The target is an ATP-binding protein from a Gammaproteobacteria bacterium, possibly a single domain of it.

Target sequence: MPGQQTLTLALRNDLTEISRIADEIEAFGEAHDWEMQWIYNTNLALDELITNSISYGELDDRDDAIRVMLHVDDGTLTVVMEDDGAPFNPFEEAPVPDIDADVDDRNIGGLGVFFVKTIASDYNYQRIDGINRVTLVQESKEQ

Starting nanobody, numbered sequentially along the chain: EVQLVESGGGLVQAGGSLRLSCVASGINVSINVLAWYRQPPGNERDWVATIYNDYLMYADSVKGRFTVSRDNAKNTLYLQMNSLEPEDTATYYCWDYLRKIWGQGTLVTVSS

This is the structural model for those sequences.
């Protein structure tokens, strides 16, 4: 019984980082026998949130422009994403994806924040001392 | 490696029905967020429908006529198309949201 597991990731201000951390999260989750649904949901949610942060956050070009922490305790996965960019609450301000005609396939994160709200049992945005912090909580579906 | 392979397209009369299949490998259709898109001749790809777990979403133009379903044992996503109209003529594609992978497409032609 390891009841707690933590993964911390730092990302550059670059969309290619999304695929890199998806691979790292998959490897970590597999090594710790996470549900495949947890891995998938987390990576898709982070794809959307990181894209928003890079697109709207006016981030600097640093190796740690975005920081992500994943923490599992007793069947609960908590994801915290932080950046020090411009204030941007994705749950209020993210554009409604255009899921109709003419959707660019590079922008087919088209479920947008709706997906994040659907899979999370709780979600929160805070602006604290110049830091944007998004917190997502996901409960185990069937354990 | 993720692959999506569409099939089941063809020529059908207006008012008819057709069922498309998308066989997946490298992903699990019961877990992934998957969608159908279509590309009418000479036009951009249009969203048709999305399935995630119990969530089913449809473009307004196809609501009530198209149904998405899946067979987890065959790792296959389906699109049942009823009451087809000439405007439904397009190449239909399966899409995986996370890996951003398209299939090769299957052509549906609806004749008046």
């Amino acid at each position: 019984m390891p009841g707690q597991q933590t993964l911390t990731l730092a990302l550059r201000n670059d969309l290619t980082e999304i695929s890199r951390i998806a691979d790292e999260i998959e490897a970590f989750g597999e090594a710790h026998d996470w549900e495949m649904q947890w891995i998938y949901n987390t990576n898709l949610a982070l794809d959307e949130l990181i894209t928003n942060s890079i697109s709207y956050g006016e981030l600097d070009d640093r190796d740690d422009a975005i920081r992500v922490m994943l923490h599992v305790d007793d069947g609960t996965l908590t994801v915290v994403m932080e950046d020090d960019g411009a204030p941007f609450n994705p749950f209020e301000e993210a554009p409604v994806p255009d899921i109709d005609a003419d959707v660019d396939d590079r922008n087919i994160g088209g479920l947008g924040v709706f997906f994040v709200k659907t899979i999370a049992s709780d979600y929160n945005y805070q602006r604290i001392d110049g830091i944007n912090r998004v917190t997502l909580v996901q409960e185990s579906k069937e354990q | 490696e993720v692959q999506l392979v569409e099939s089941g397209g063809g020529l059908v009369q207006a008012g008819g029905s057709l069922r498309l299949s998308c066989v997946a490998s490298g992903i699990n259709v019961s877990i992934n967020v998957l969608a159908w898109y279509r590309q009418p001749p000479g036009n951009e790809r249009d969203w048709v429908a999305t399935i995630y777990n119990d969530y089913l979403m449809y473009a307004d133009s196809v609501k009530g006529r198209f149904t998405v379903s899946r067979d987890n044992a065959k790792n296959t996503l389906y699109l049942q198309m009823n009451s087809l109209e000439p405007e439904d003529t397009a190449t239909y594609y399966c899409w995986d949201y996370l890996r951003k992978i398209w299939g090769q497409g299957t052509l549906v032609t609806v004749s008046s």

All structures and outcomes here are computed predictions, and none has been confirmed by experiment.

## Candidate 1: V33F

V33F, in CDR1, appears to impair predicted binding. The binder's V33 makes a backbone hydrogen bond to target Y40 and nestles against Y40, L44, L111 and F115. With phenylalanine, the complex cannot be modelled reliably. A plausible reading is that the ring is too bulky for a space that suits valine. The starting sequence remains the working design.

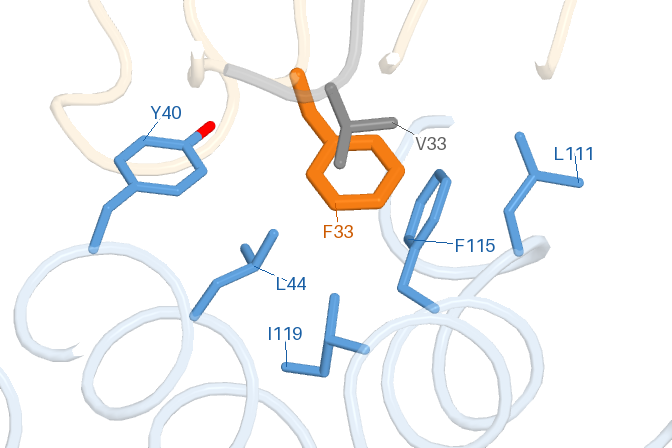
V33F near target Y40, L44, L111 and F115, with the old side chain in gray, the new one in orange and target residues in blue. Here and below, any dashes link polar atoms that lie close in one sampled model; some don't hold up in repeat predictions, and the text doesn't count them.

## Candidate 2: Y97L

For Y97L, in CDR3, the predicted effect is unfavorable. The tyrosine lies against target I108 and L111, whereas the leucine variant has no dependable placement on the target. Leucine is hydrophobic too, so the ring shape or the polar hydroxyl may matter here. Y97 stays.

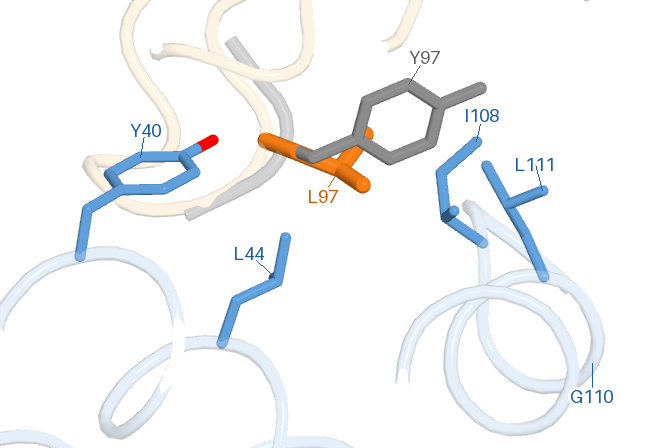
Y97L with target Y40, L44, I108 and L111.

## Candidate 3: Y52F

Predicted affinity goes up with Y52F, in CDR2. The tyrosine hydrogen-bonds to target N41 and touches F115 and I119. Phenylalanine gives up that bond and settles against target L111, F114, F115 and T118. Elsewhere, binder V33 loses target L111, and binder R99 loses its salt bridge to target E26.

This largely nonpolar helical surface seems to suit a plain aromatic ring well enough to outweigh those losses. Y52F enters the working design.

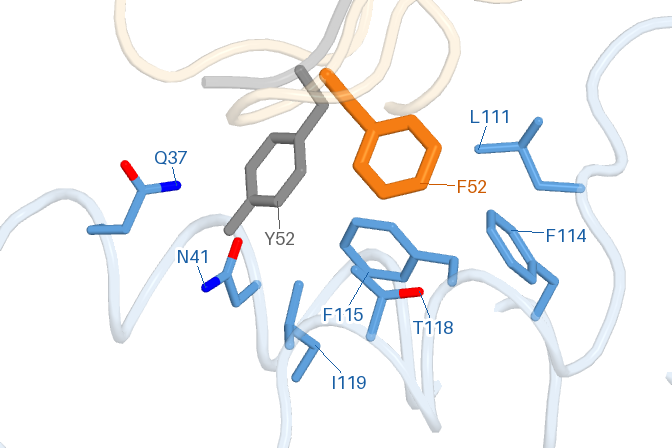
Y52F among target N41, L111, F114, F115, T118 and I119.

## Candidate 4: N28I

N28I, in CDR1, appears to have essentially no effect on modelled binding. Neither asparagine nor isoleucine keeps a steady contact with the target, so the added hydrophobic surface presumably has nothing to bury itself against. The working design keeps N28.

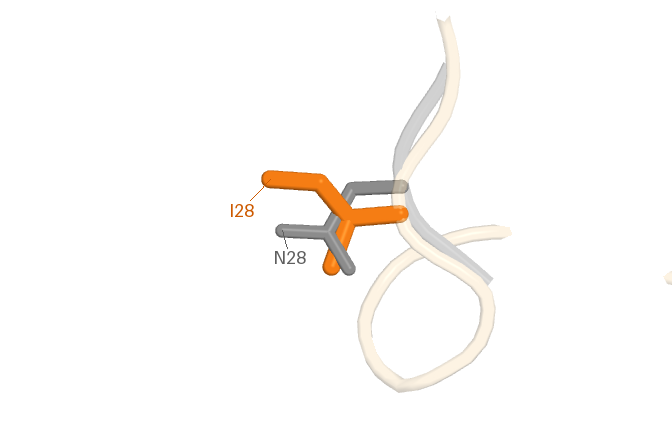
N28I, with no target residue near enough to be drawn.

## Candidate 5: L98T

The prediction for L98T, in CDR3, is strongly unfavorable. Leucine rests on Y40, N43 and L44 along a target helix, and no trustworthy arrangement emerges with threonine. Being shorter and more polar, threonine probably cannot cover the same patch. L98 is retained.

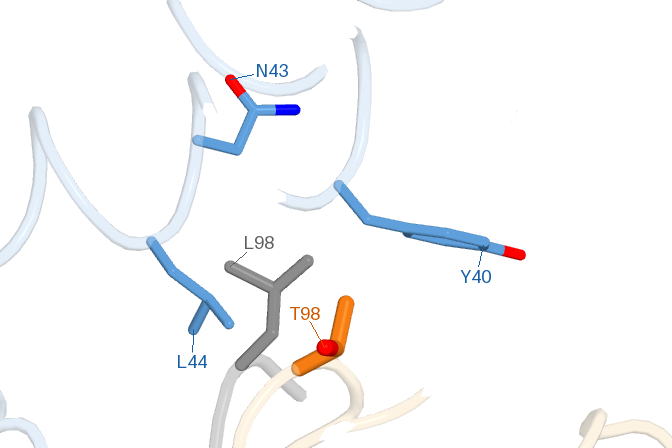
L98T beside target Y40, N43 and L44.

## Candidate 6: Y58H

Predicted affinity stays about the same with Y58H, in CDR2. The tyrosine only grazes target D100, and histidine has no lasting contact. The salt bridge from binder R99 to target E26 returns without an evident net benefit. Position 58 looks peripheral, and the substitution is not carried forward.

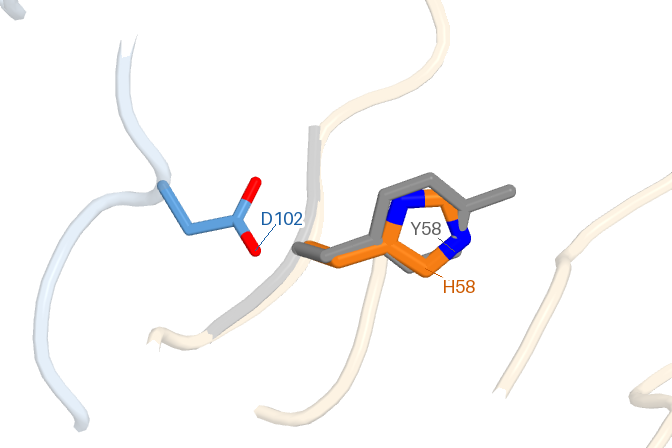
Y58H near target D102, with the old binder laid onto the new pose.

## Candidate 7: Y97H

Y97H, in CDR3, appears to leave predicted binding about where it was. In the working design, the tyrosine contacts target L44 and L111. Histidine instead hydrogen-bonds to E48 and touches F115, and the binder shifts. Binder F52 gains target I119, and binder L98 trades target L44 for D47. In CDR1, I31 loses its backbone bond to target Q37, and V33 its packing against target Y40.

The gains and losses may simply cancel. The working design keeps tyrosine.

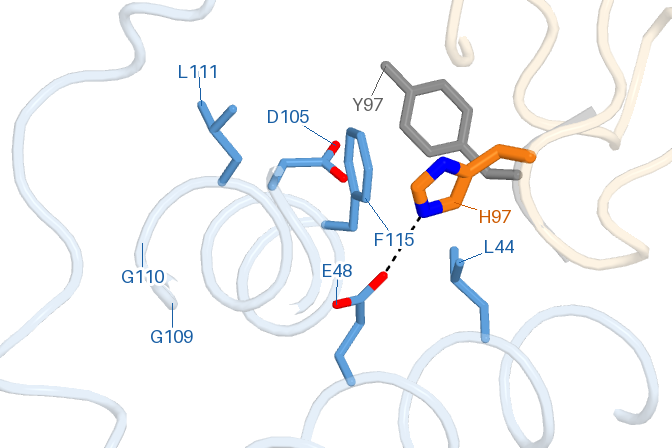
Y97H with target L44, E48, L111 and F115.

## Candidate 8: L98P

For L98P, in CDR3, the computed effect is strongly unfavorable. Where leucine covers target Y40, N43 and L44, the proline variant yields no reliable complex. Like threonine, proline lacks leucine's reach, and its constrained backbone may also distort the loop. The substitution is dropped.

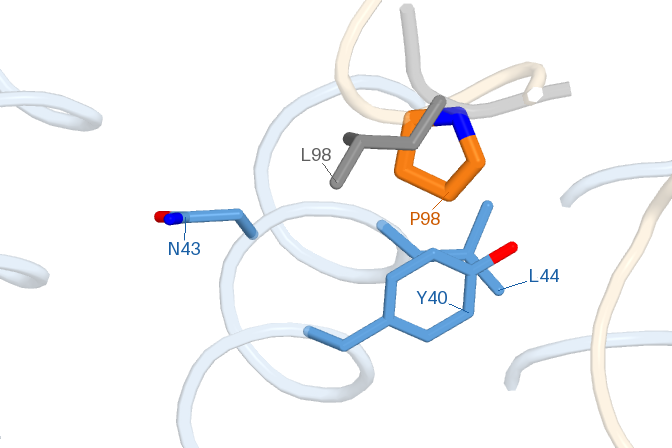
L98P beside target Y40, N43 and L44.

## Candidate 9: N53Q

Predicted affinity goes up sharply with N53Q, in CDR2. Asparagine brushes target T118 and I119. Glutamine, one methylene longer, also reaches Q37, though all these contacts are light. The binder repositions: its F52 gains target L44 and I119 while losing F114, and its Y97 gains target F115. Binder I31 loses its backbone bond to target Q37, and binder V33 stops packing against target Y40.

Glutamine's own contacts do not explain so large a gain, which may come from the rearranged aromatic packing. N53Q joins Y52F in the working design.

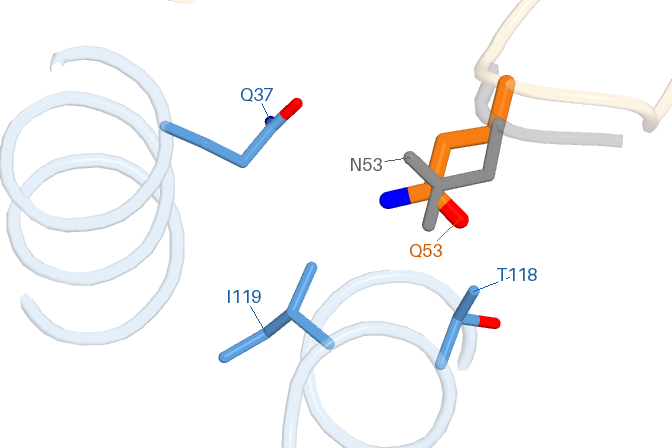
N53Q near target Q37, T118 and I119.

## Candidate 10: Q53K

Q53K, at the same CDR2 position, appears to weaken modelled binding. In place of glutamine's light contacts, lysine leans on target T118 and hydrogen-bonds to its backbone, and the pose shifts. The contacts alone do not account for the loss, although bringing a charge to the interface may cost more than the new bond repays. Q53 stays.

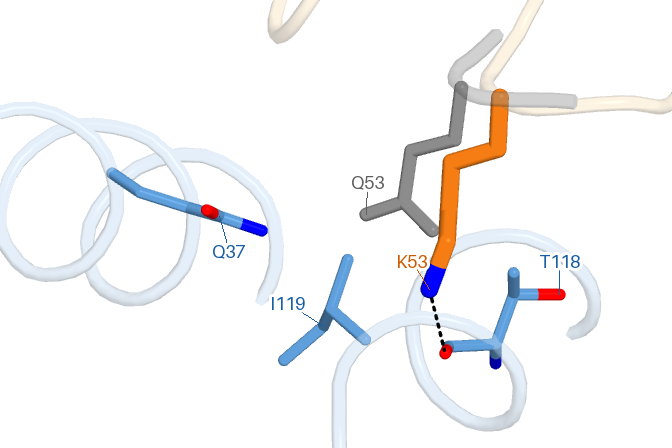
Q53K near target Q37, T118 and I119.

## Candidate 11: Y97F

Y97F, in CDR3, is predicted to be unfavorable. Tyrosine now contacts target L44 and F115, while phenylalanine contacts L44, I108 and L111 in a shifted pose. Binder F52 exchanges target L44 and I119 for L111, and binder L98 loses target D47. CDR1 recovers its bond to target Q37 and the packing of V33 against target Y40.

Much of the rearrangement seen with N53Q is thus reversed. Since histidine is tolerated, albeit in an earlier working design, while leucine and phenylalanine fare worse, this position may prefer a ring with a polar group. Y97 is kept.

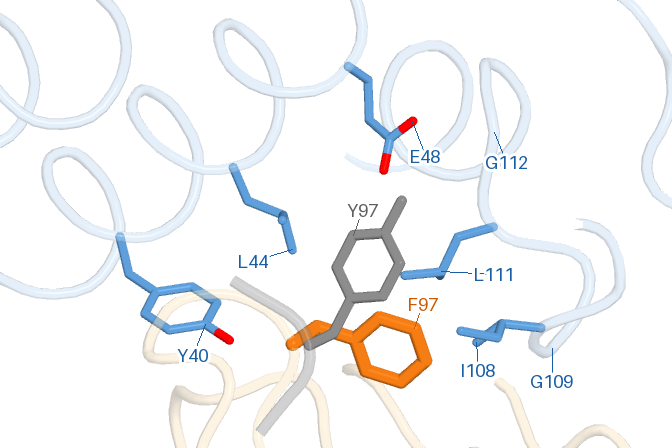
Y97F with target L44, E48, I108 and L111.

## Candidate 12: I31G

Predicted affinity goes down with I31G, in CDR1. Isoleucine spans target M36, Q37 and Y40, whereas glycine offers only a backbone hydrogen bond to Q37. The binder moves, and its Y97 now touches and hydrogen-bonds to target E48. These additions apparently cannot replace the lost hydrophobic packing, and I31 remains.

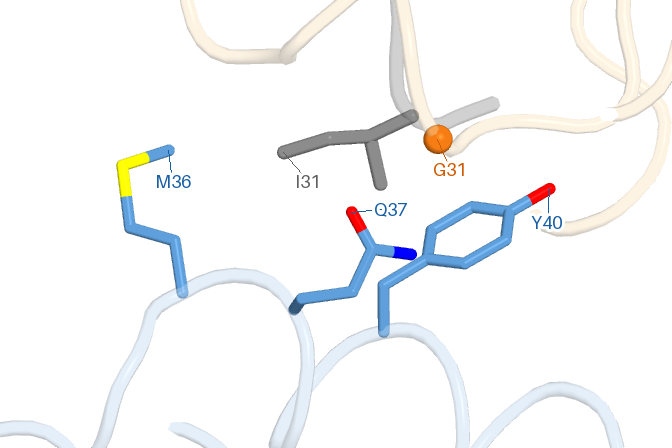
I31G beside target M36, Q37 and Y40.

## Candidate 13: N32V

N32V, in CDR1, appears to improve predicted binding. Both residues lie against target Y40, and with valine the neighboring binder I31 regains its backbone bond to target Q37. A nonpolar side chain may suit the aromatic ring better than an amide does, and valine's branching may steady the loop. N32V is added to the working design.

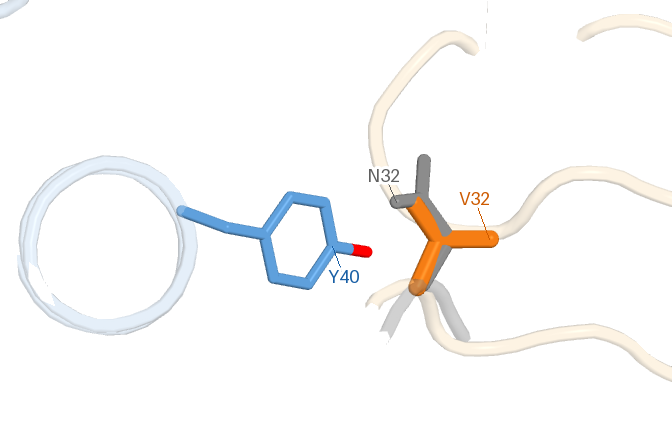
N32V next to target Y40.

## Candidate 14: L98F

For L98F, in CDR3, the expected effect is unfavorable. Leucine and phenylalanine touch the same target residues, Y40, N43, L44 and D47, so the contacts do not explain the difference. The flat, larger ring may fit this helical surface less closely. The working design keeps leucine.

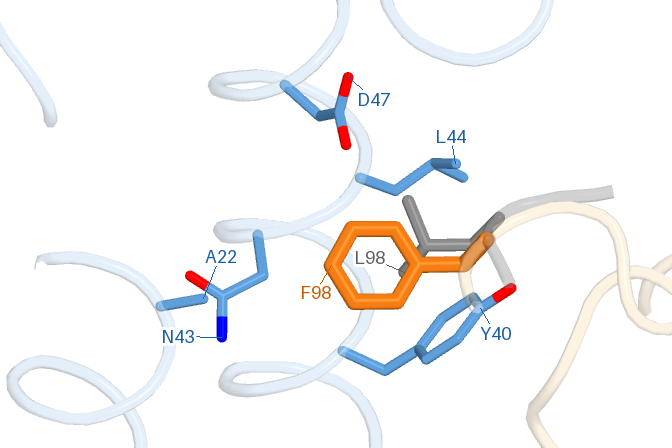
L98F with target Y40, N43, L44 and D47.

## Candidate 15: M57L

Predicted affinity stays roughly level with M57L, in CDR2. Methionine reaches target L111 and F115, and leucine keeps only L111. The contact with F115 seems dispensable, perhaps because other binder residues also cover that ring. M57 stays in place.

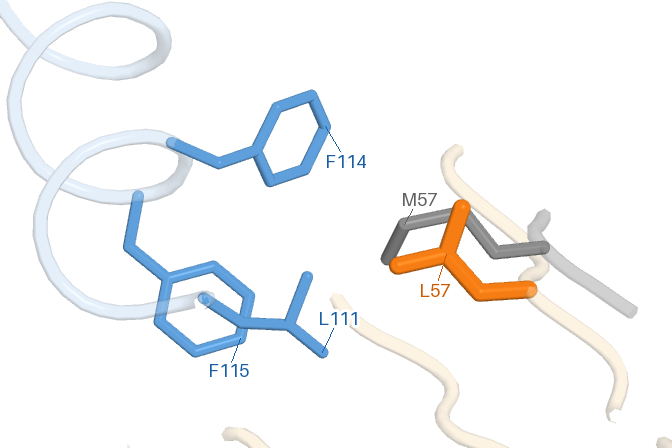
M57L near target L111, F114 and F115.

## Candidate 16: V33M

V33M, in CDR1, appears to impair computed binding. Methionine preserves the backbone bond to target Y40 and the contact with F115, but loses L44. The pose shifts, and binder Y97 comes away from target L44 and F115. Binder Q53 gains a hydrogen bond to target N41, and binder K100 a salt bridge to target D47.

The longer side chain probably disturbs the central packing more than these polar contacts can offset. V33 is retained.

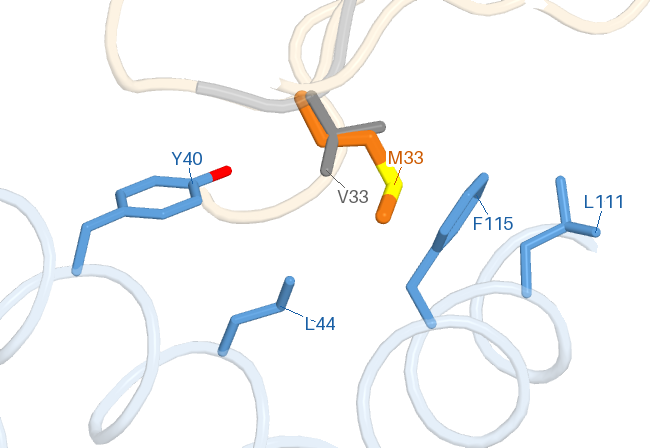
V33M among target Y40, L44, L111 and F115.

## Candidate 17: I31S

The prediction for I31S, in CDR1, is unfavorable. Serine keeps the backbone bond to target Q37 and adds a side-chain bond to it, but gives up the packing against M36, Q37 and Y40. As with glycine, the binder shifts and its Y97 bonds to target E48. Both results suggest that position 31 needs hydrophobic bulk, and isoleucine stays.

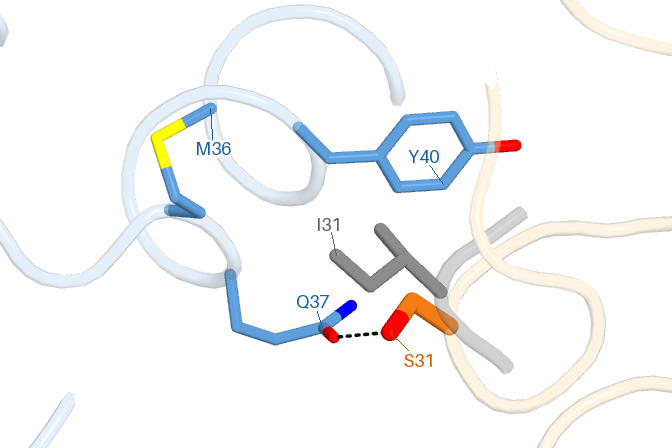
I31S beside target M36, Q37 and Y40.

## Candidate 18: V33S

Predicted affinity goes down steeply with V33S, in CDR1. Serine retains the backbone bond to target Y40 and touches that residue, but loses valine's contacts with L44 and F115. Binder Y97 also loses target L44, and binder L98 loses target D47. Meanwhile, binder F52 gains target F114, and binder K100 forms a salt bridge to target D47.

A small polar side chain likely leaves the hydrophobic center poorly filled. The substitution is not adopted.

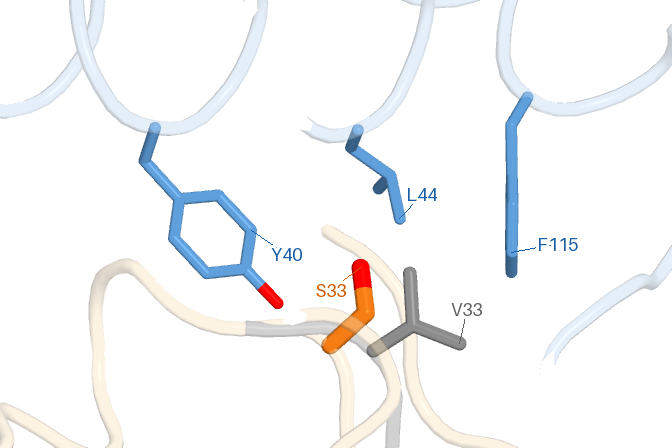
V33S with target Y40, L44 and F115.

## The final design

The best design overall is candidate 13, which carries N32V, Y52F and N53Q. It is predicted to bind far better than the starting nanobody, and its interface is modelled with confidence.

Final sequence: EVQLVESGGGLVQAGGSLRLSCVASGINVSIVVLAWYRQPPGNERDWVATIFQDYLMYADSVKGRFTVSRDNAKNTLYLQMNSLEPEDTATYYCWDYLRKIWGQGTLVTVSS

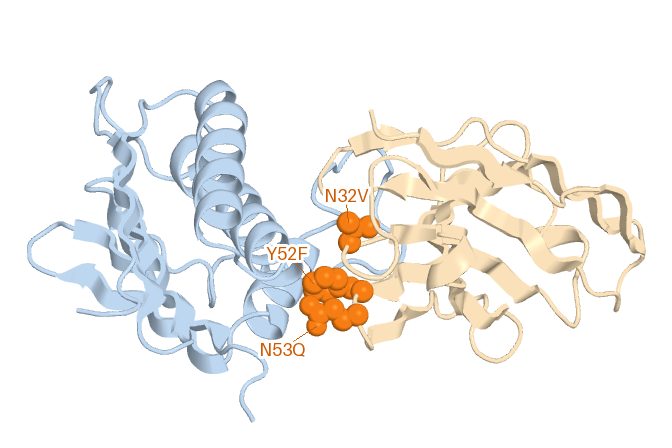
The whole final complex, with the target in pale blue, the binder in pale orange and the side chains changed by N32V, Y52F and N53Q as orange spheres.

## What this target wants from a binder

The predictions favor close hydrophobic packing across two helical stretches of the target, one bearing Y40 and L44 and the other F115, T118 and I119. Binder V33 and L98 are the most sensitive positions tested. Both favor their branched aliphatic side chains: larger replacements fare worse, and small polar ones, or proline at 98, fare far worse.

Around this core, the predictions favor hydrophobic bulk at binder position 31, valine at 32 against target Y40, and phenylalanine over tyrosine at 52. Binder position 53 does best with neutral glutamine, possibly through its effect on the pose, and 97 seems to want a ring with a polar group. The substitutions tried at 28, 57 and 58 make little difference.

The main thing to avoid is trading well-fitted packing for extra hydrogen bonds or salt bridges. Several candidates gain such contacts and are still predicted to bind less well.